# Side-chain swaps in a minibinder against a putative restriction endonuclease

The target was a putative restriction endonuclease domain-containing protein from Cyanophyceae, possibly a single domain of it. Its site comprised a helix and a neighboring strand. The starting 71-residue minibinder paired its third strand with that strand and laid two helices against the site. All structures and binding effects described here were predicted by computation, not measured.

Target sequence: MASPVRANRHGKPHAKIITWLGTYGVATPGVDVQDNTTVRLDADNEPQPDALLRIEPEVGGNSRITEDDYIEGAPELIVEGVRGI

Starting binder sequence: MVIYRIPGGLKIVLGPDDENAEPLATVYFNENALQVAKDIVAMVDRRPNLDEDDRKILNAFKEVVRIREAQ

This is the structural model for those sequences.
């Protein structure tokens, strides 16, 4: 279940950040931008960041896409939101 | 905006200037993100009509570039 998300305090600034990252990623080969993707850092640490930007491995990035279609390894940029009460 | 140096990168907390207010977002940059930050600044800084939220986010990226280039 998703927690409530506030409009001006969370949703709007997150949308701006993801728009900037996405615009850059669309224009830049080797850069992959995603939202709400499960990231496997280790067996006990699988966050689902609100947004991320990763440099793809063929151009030196730290993460890869697993056979079961998740991200493994730390993306170069991660955005986490504050969940509202 | 508050910027913390952390192992492996920078943590940027975006929010109002009021220390009692909850942060709006937290952004992490690892050591390999310098060129990405520079490219995003260049892309955004030439846009007309940036609003106050845009400028706060842009300034955060500019600060990351400044810190990393000083090393």
């Amino acid at each position: 279940m998703a927690s409530p998300v506030r409009a001006n305090r969370h949703g709007k600034p997150h949308a701006k950040i993801i728009t900037w990252l996405g615009t850059y990623g669309v224009a830049t080969p080797g850069v992959d931008v995603q939202d709400n993707t499960t990231v496997r850092l280790d067996a006990d640490n699988e966050p689902q960041p609100d947004a991320l930007l990763r440099i793809e491995p063929e151009v030196g990035g730290n993460s890869r896409i697993t056979e079961d279609d998740y991200i493994e390894g730390a993306p170069e940029l991660i955005v986490e939101g504050v969940r509202g009460i | 905006m508050v910027i913390y140096r952390i192992p492996g990168g920078l943590k940027i907390v975006l929010g109002p200037d009021d220390e009692n207010a909850e942060p709006l977002a937290t952004v992490y940059f690892n050591e390999n993100a310098l060129q990405v930050a520079k490219d995003i600044v260049a892309m955004v800084d030439r846009r007309p009509n940036l609003d106050e939220d845009d400028r706060k986010i842009l300034n955060a990226f500019k600060e990351v570039v400044r810190i990393r280039e000083a090393q």

Each variant was built on, and compared with, the best design so far, called the template.

## The target helix and the paired strands

Variant 1 swapped isoleucine 40 to tyrosine and aspartate 53 to tyrosine, one in each binder helix. The original residues touched target Tyr24 and Lys16, respectively. Together, the swaps were predicted to be detrimental to binding. The complex could not be modelled reliably, leaving no contacts to explain the loss, and the starting design remained the template.

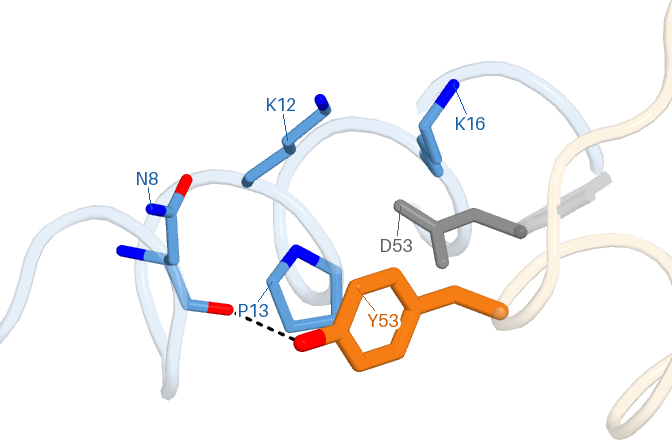
Aspartate 53 to tyrosine, with the old side chain gray, the new one orange, and target Asn8, Lys12, Pro13 and Lys16 blue. The close-ups each come from a single predicted structure, whose polar contacts are dashed; some don't hold up in repeat predictions, and the text doesn't count them.

Variant 2 swapped leucine 24 to phenylalanine and asparagine 30 to glycine, at opposite ends of the pairing strand. Leu24 rested on target Arg9, while Asn30 touched target Glu76 and shared a backbone hydrogen bond with it. This binder outperformed the template in the predictions, and both swaps were carried forward. Phe24 lay against target Pro13 and His14, and Gly30 kept the backbone bond, which needs no side chain. Either swap could have supplied the gain.

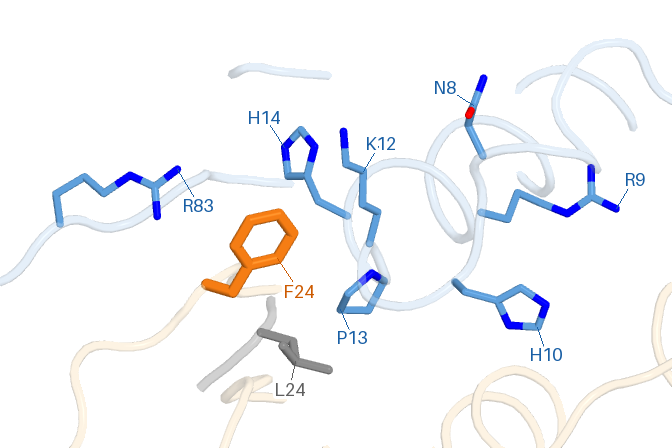
Leucine 24 to phenylalanine, near target Arg9, His10, Pro13 and His14.

Variant 3 swapped phenylalanine 24 to aspartate, removing the ring that met target Pro13 and His14. Its computed standing roughly matched that of the template, which kept Phe24. Asp24 made no lasting contact, while binder Asn32 gained a hydrogen bond to target Glu76. The ring's packing was apparently dispensable, or its loss was offset elsewhere.

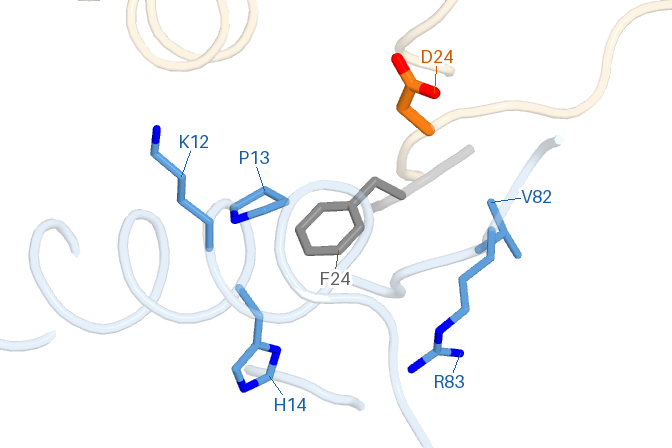
Phenylalanine 24 to aspartate, near target Pro13, His14 and Val82.

Variant 4 swapped aspartate 39 to histidine and leucine 58 to methionine. In the binder helices, Asp39 hydrogen-bonded to target Tyr24 and Leu58 grazed target Trp20. Predicted association was strongly disfavored relative to the template. His39 kept the hydrogen bond and Met58 packed against Trp20, but binder Met43 lost that tryptophan and binder Ala33 lost target Glu76. Those losses or the missing negative charge may have mattered, though neither swap was isolated.

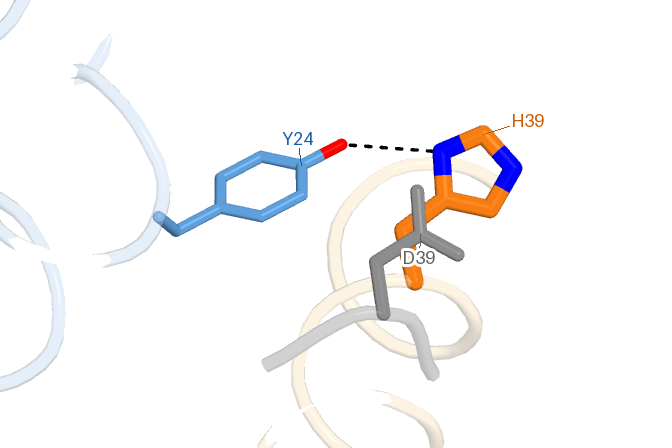
Aspartate 39 to histidine, beside target Tyr24.

Variant 5 swapped leucine 14 to glutamine in the binder's second strand, where the leucine touched target Pro13. The swap left the modelled binder neither more nor less potent, and it was not kept. Gln14 leaned on target Arg9 instead, suggesting that this peripheral position could accommodate a polar side chain.

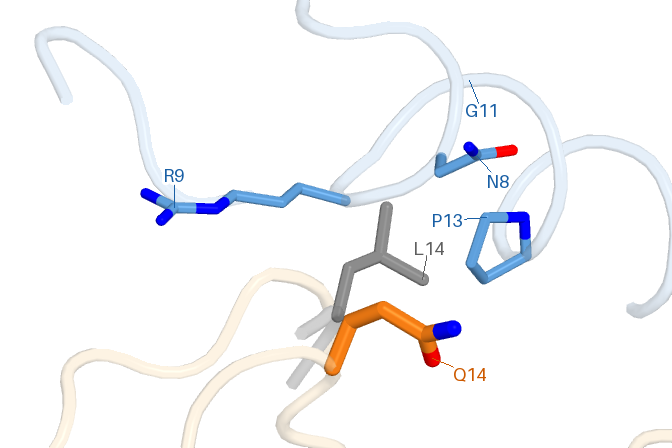
Leucine 14 to glutamine, near target Arg9 and Pro13.

Variant 6 swapped phenylalanine 29 to tyrosine and leucine 58 to tryptophan. Phe29 reached from the pairing strand to target Leu77, and Leu58 only brushed target Trp20. The pair was predicted to harm binding. Both new residues kept much the same contacts, which left the result unexplained. A poorly accommodated hydroxyl or a bulky indole crowding the binder were possible causes.

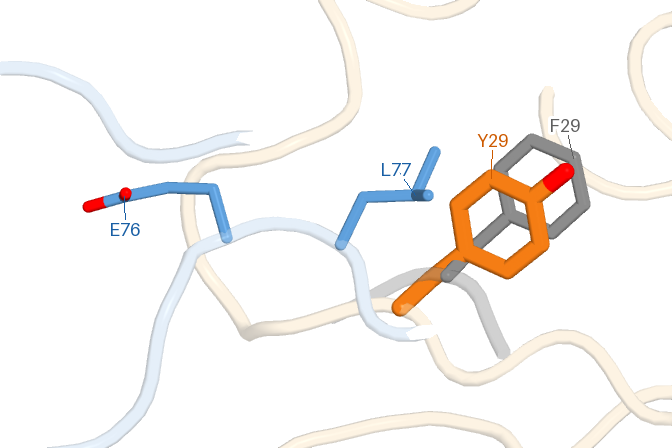
Phenylalanine 29 to tyrosine, beside target Glu76 and Leu77.

Variant 7 swapped alanine 25 to glutamate and valine 36 to phenylalanine. Ala25, on the pairing strand, lightly touched target His14, Glu80 and Gly81; Val36, in the first helix, nestled among target Tyr24, Leu53 and Ile55. The modelled binder underperformed the template. Glu25 hydrogen-bonded to His14, while Phe36 traded Ile55 for target Glu76 and Leu77. The added charge or the larger ring may have outweighed the new bond.

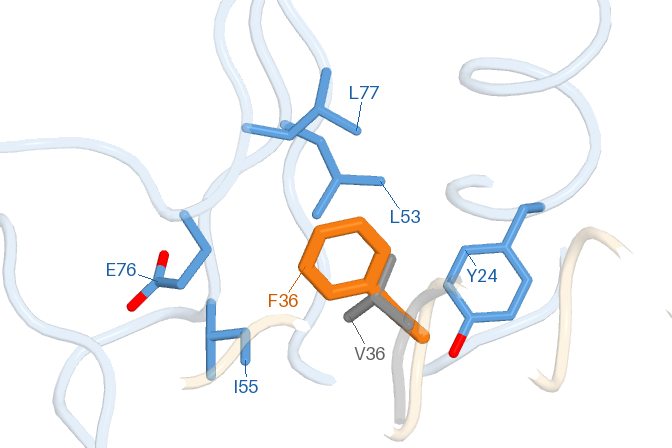
Valine 36 to phenylalanine, among target Tyr24, Leu53, Ile55, Glu76 and Leu77.

Variant 8 swapped only alanine 25 to serine, again replacing the methyl group that skimmed target His14, Glu80 and Gly81. Its predicted binding surpassed the template's, and it became the new template. Ser25 hydrogen-bonded to His14, and binder Val36 gained contact with target Leu77. The hydroxyl probably suited this spot because it gave the histidine a partner with little added bulk and no charge.

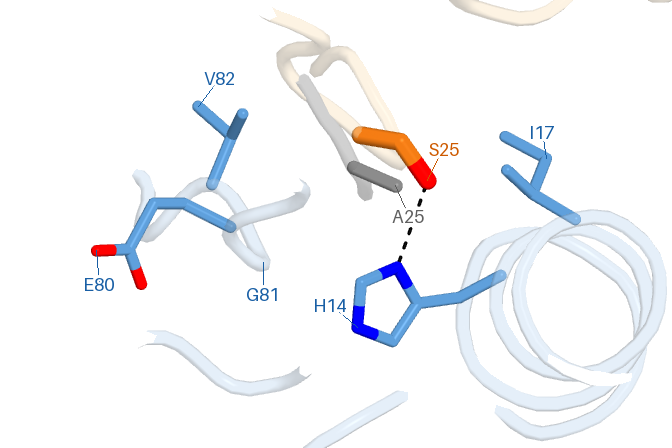
Alanine 25 to serine, near target His14, Glu80 and Gly81.

## The binder loops and the hydrophobic face

Variant 9 swapped glutamate 22 to tyrosine and valine 27 to arginine. Glu22, in a loop, had no stable target partner, whereas Val27 on the pairing strand touched target Ile17 and Val79. Computed association was heavily disfavored relative to the template. The binder shifted: Tyr22 met target Arg9, His10, Pro13 and Gly81, and Arg27 made a backbone bond to target Ile78 without the valine's packing. Binder Ser25 lost its hydrogen bond. A long, charged side chain in a hydrophobic spot was a plausible cause, although the tyrosine could also have driven the shift.

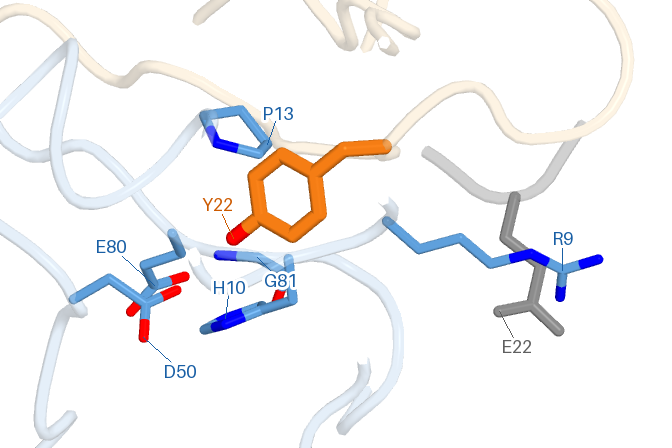
Glutamate 22 to tyrosine, with the old binder overlaid on the new pose, near target Arg9, His10, Pro13 and Gly81.

Variant 10 swapped arginine 47 to glutamine in a loop and phenylalanine 61 to tyrosine in the second helix. The old residues made glancing contact with target Trp20 and Leu77, respectively. The swaps rendered the binder far less potent in the predictions. Gln47 had no persistent contact and Tyr61 grazed target Leu21 and Leu77, while binder Ser25, Val36 and Ile40 each lost an interaction. The damage may therefore have been indirect.

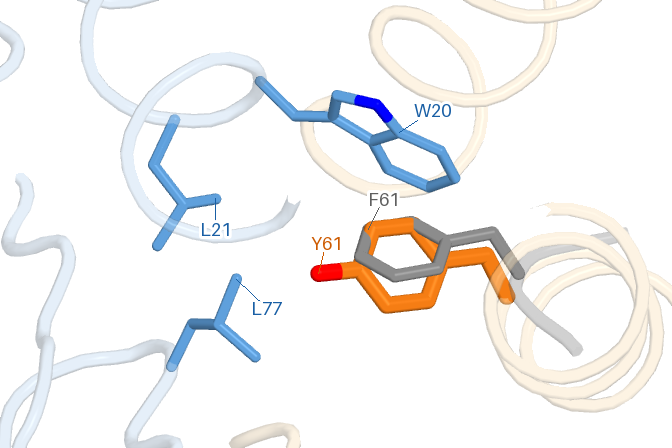
Phenylalanine 61 to tyrosine, near target Trp20, Leu21 and Leu77.

Variant 11 swapped phenylalanine 24 to leucine and serine 25 to proline. In this template, Phe24 touched target His10 and Pro13, and Ser25 bonded to target His14. The combination was predicted to be highly detrimental to binding. Leu24 turned to target Arg9, and Pro25 touched His10, Pro13 and His14 without a hydrogen bond. Proline lacks a hydroxyl and restricts the backbone, which may have hurt the strand, but the leucine's share was unresolved.

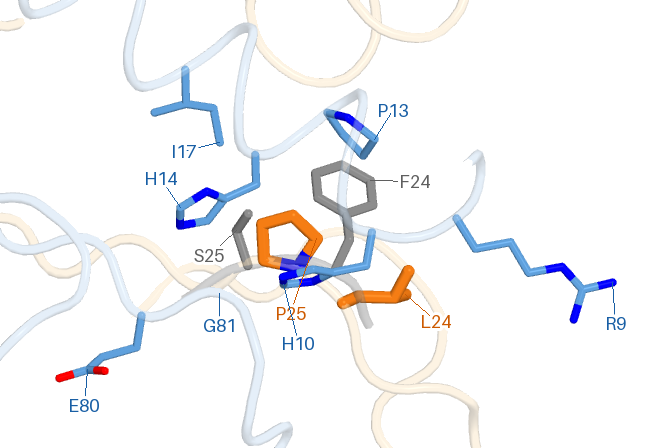
Phenylalanine 24 to leucine and serine 25 to proline, near target Arg9, His10, Pro13 and His14.

Variant 12 swapped leucine 14 to valine and isoleucine 57 to phenylalanine. Leu14 now just reached target Ile17, while Ile57 in the second helix sat against target Lys16, Ile17 and Trp20. The modelled binder fell far short of the template. Val14 held no contact, Phe57 exchanged Lys16 for target Pro13, and binder Ser25 lost its hydrogen bond. The ring may have wedged the surfaces apart, though the valine could have contributed.

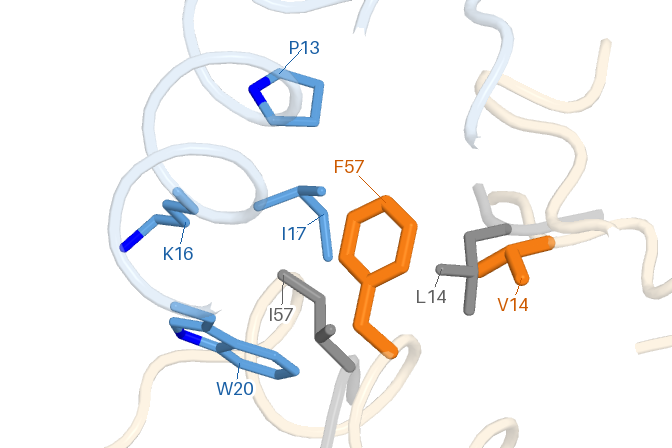
Isoleucine 57 to phenylalanine and leucine 14 to valine, with target Pro13, Lys16, Ile17 and Trp20.

Variant 13 swapped alanine 21 to glycine and phenylalanine 24 to leucine. The loop alanine brushed target Arg9, and the ring rested on target His10 and Pro13. Its computed standing was far below the template's. Gly21 lost contact, while Leu24 touched Arg9 and His10 and made a backbone bond to target Val82. Binder Val27 lost target Ile17. A looser loop or a poorly fitting leucine could have been responsible.

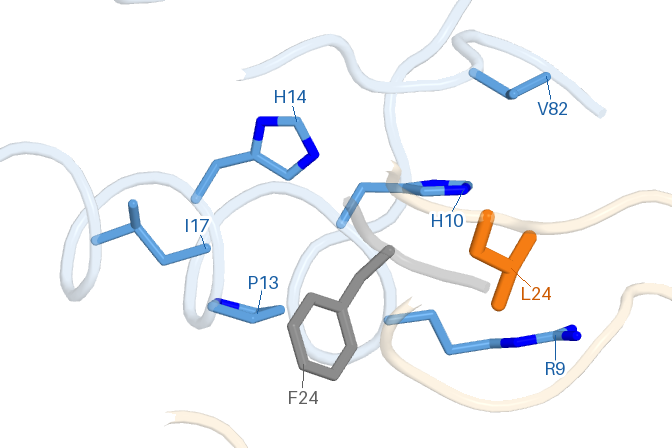
Phenylalanine 24 to leucine, near target Arg9, His10, Pro13 and Val82.

Variant 14 swapped alanine 33 to leucine at the start of the first helix, where the alanine touched target Glu76. Predicted association was much less favorable than the template's. Leu33 reached both Glu76 and target Leu77, but binder Ser25 lost its bond to target His14 and binder Val27 lost target Ile17. The larger side chain probably disturbed the seating of the strand, despite its added local contact.

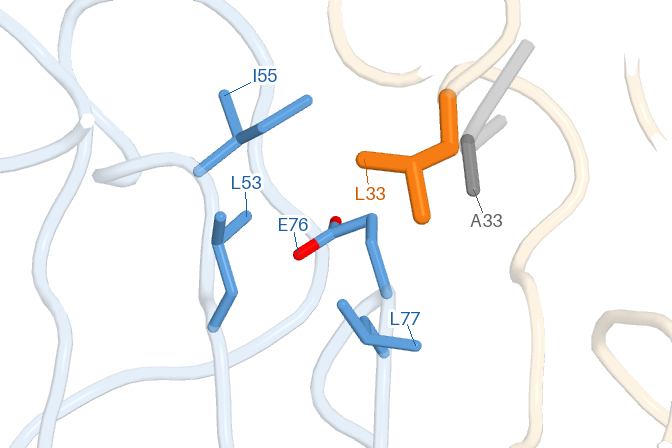
Alanine 33 to leucine, near target Leu53, Ile55, Glu76 and Leu77.

## Around target His14 and Lys16

Variant 15 swapped serine 25 to aspartate, replacing the hydroxyl that bonded to target His14. This made the modelled binder far less potent. Asp25 lost the bond, touched target Gly81 and sat close to target Asp50. Repulsion between the carboxylates was a likely cause, consistent with the earlier setback for the variant carrying glutamate here.

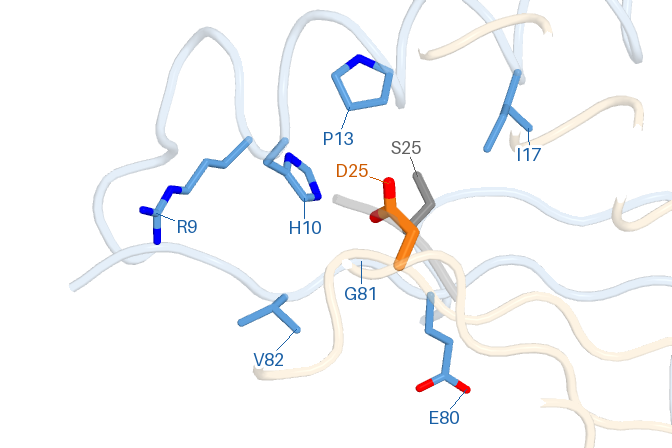
Serine 25 to aspartate, near target His10, Pro13, Glu80 and Gly81.

Variant 16 swapped isoleucine 40 to tryptophan and aspartate 51 to alanine. Ile40 lay against target Trp20 and Tyr24, and Asp51 formed a salt bridge from a binder loop to target Lys16. The swaps were predicted to impair binding severely. Trp40 added contact with target Leu21, but Ala51 had no partner, and binder Val27 and Val36 lost some packing. Either the missing salt bridge or the indole's bulk could have caused the decline.

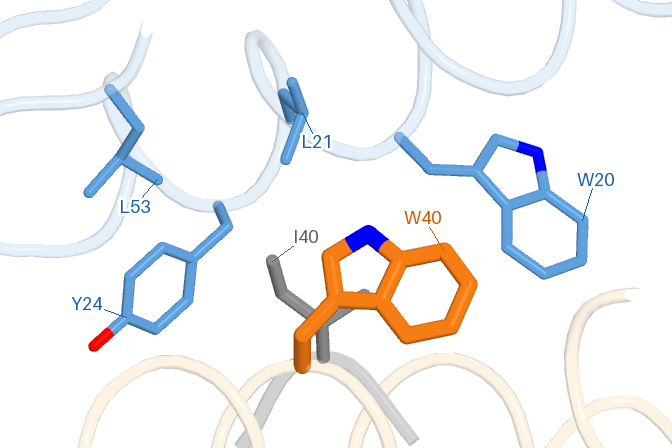
Isoleucine 40 to tryptophan, among target Trp20, Leu21, Tyr24 and Leu53.

Variant 17 swapped aspartate 53 to tyrosine on its own. The aspartate, in the second helix, touched target Pro13 and Lys16. This binder greatly underperformed the template in the predictions. Tyr53 kept those contacts, added target Lys12 and hydrogen-bonded to the backbone of target Asn8, while binder Ile57 lost Lys16. A negative charge near these lysines may have been worth more than the extra contacts.

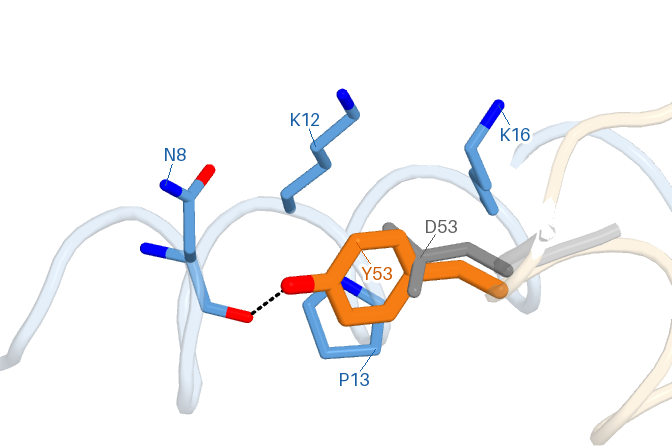
Aspartate 53 to tyrosine, near target Asn8, Lys12, Pro13 and Lys16.

## The whole interface

Variant 8 was the best design overall, with predicted binding far better than the start's. It carried leucine 24 to phenylalanine, alanine 25 to serine and asparagine 30 to glycine.

Final binder sequence: MVIYRIPGGLKIVLGPDDENAEPFSTVYFGENALQVAKDIVAMVDRRPNLDEDDRKILNAFKEVVRIREAQ

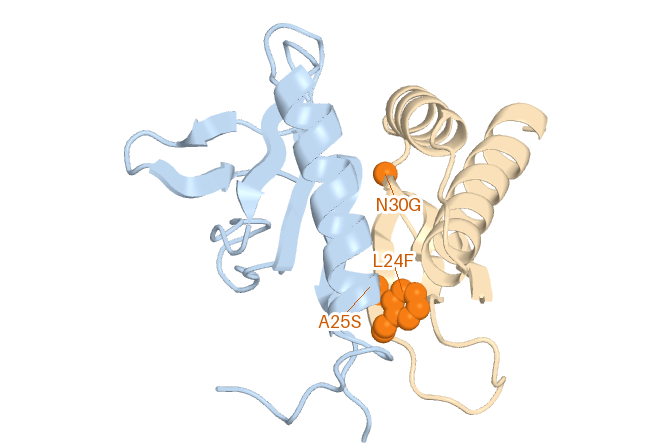
The final complex, with the target pale blue, the binder pale orange and side chains that differ from the start as orange spheres.

The predictions favored a binder strand whose residues 26, 28 and 30 made backbone bonds to target Glu80, Ile78 and Glu76, with glycine sufficient at 30. The clearest preference was for a small, neutral hydrogen-bonding residue, serine, at binder position 25, facing target His14. Position 24 accepted phenylalanine or aspartate, whereas both variants restoring leucine fared poorly alongside other swaps.

The favored hydrophobic face used modestly sized side chains: binder Val27 against target Ile17 and Val79, binder Val36 against target Leu53 and Ile55, and binder Ile40, Met43, Val44 and Ile57 around target Trp20. Binder Asp39 bonded to target Tyr24, and binder Asp51, Asp53 and Asp54 surrounded target Lys16 with negative charge.

Single swaps argued against aspartate at binder position 25, leucine's bulk at 33 and tyrosine at 53. Paired swaps cautioned, less conclusively, against proline at 25, arginine at 27 and aromatic rings at 36, 40 and 57. Overall, predicted binding favored a close fit and complementary charge over larger side chains that merely touched more of the target.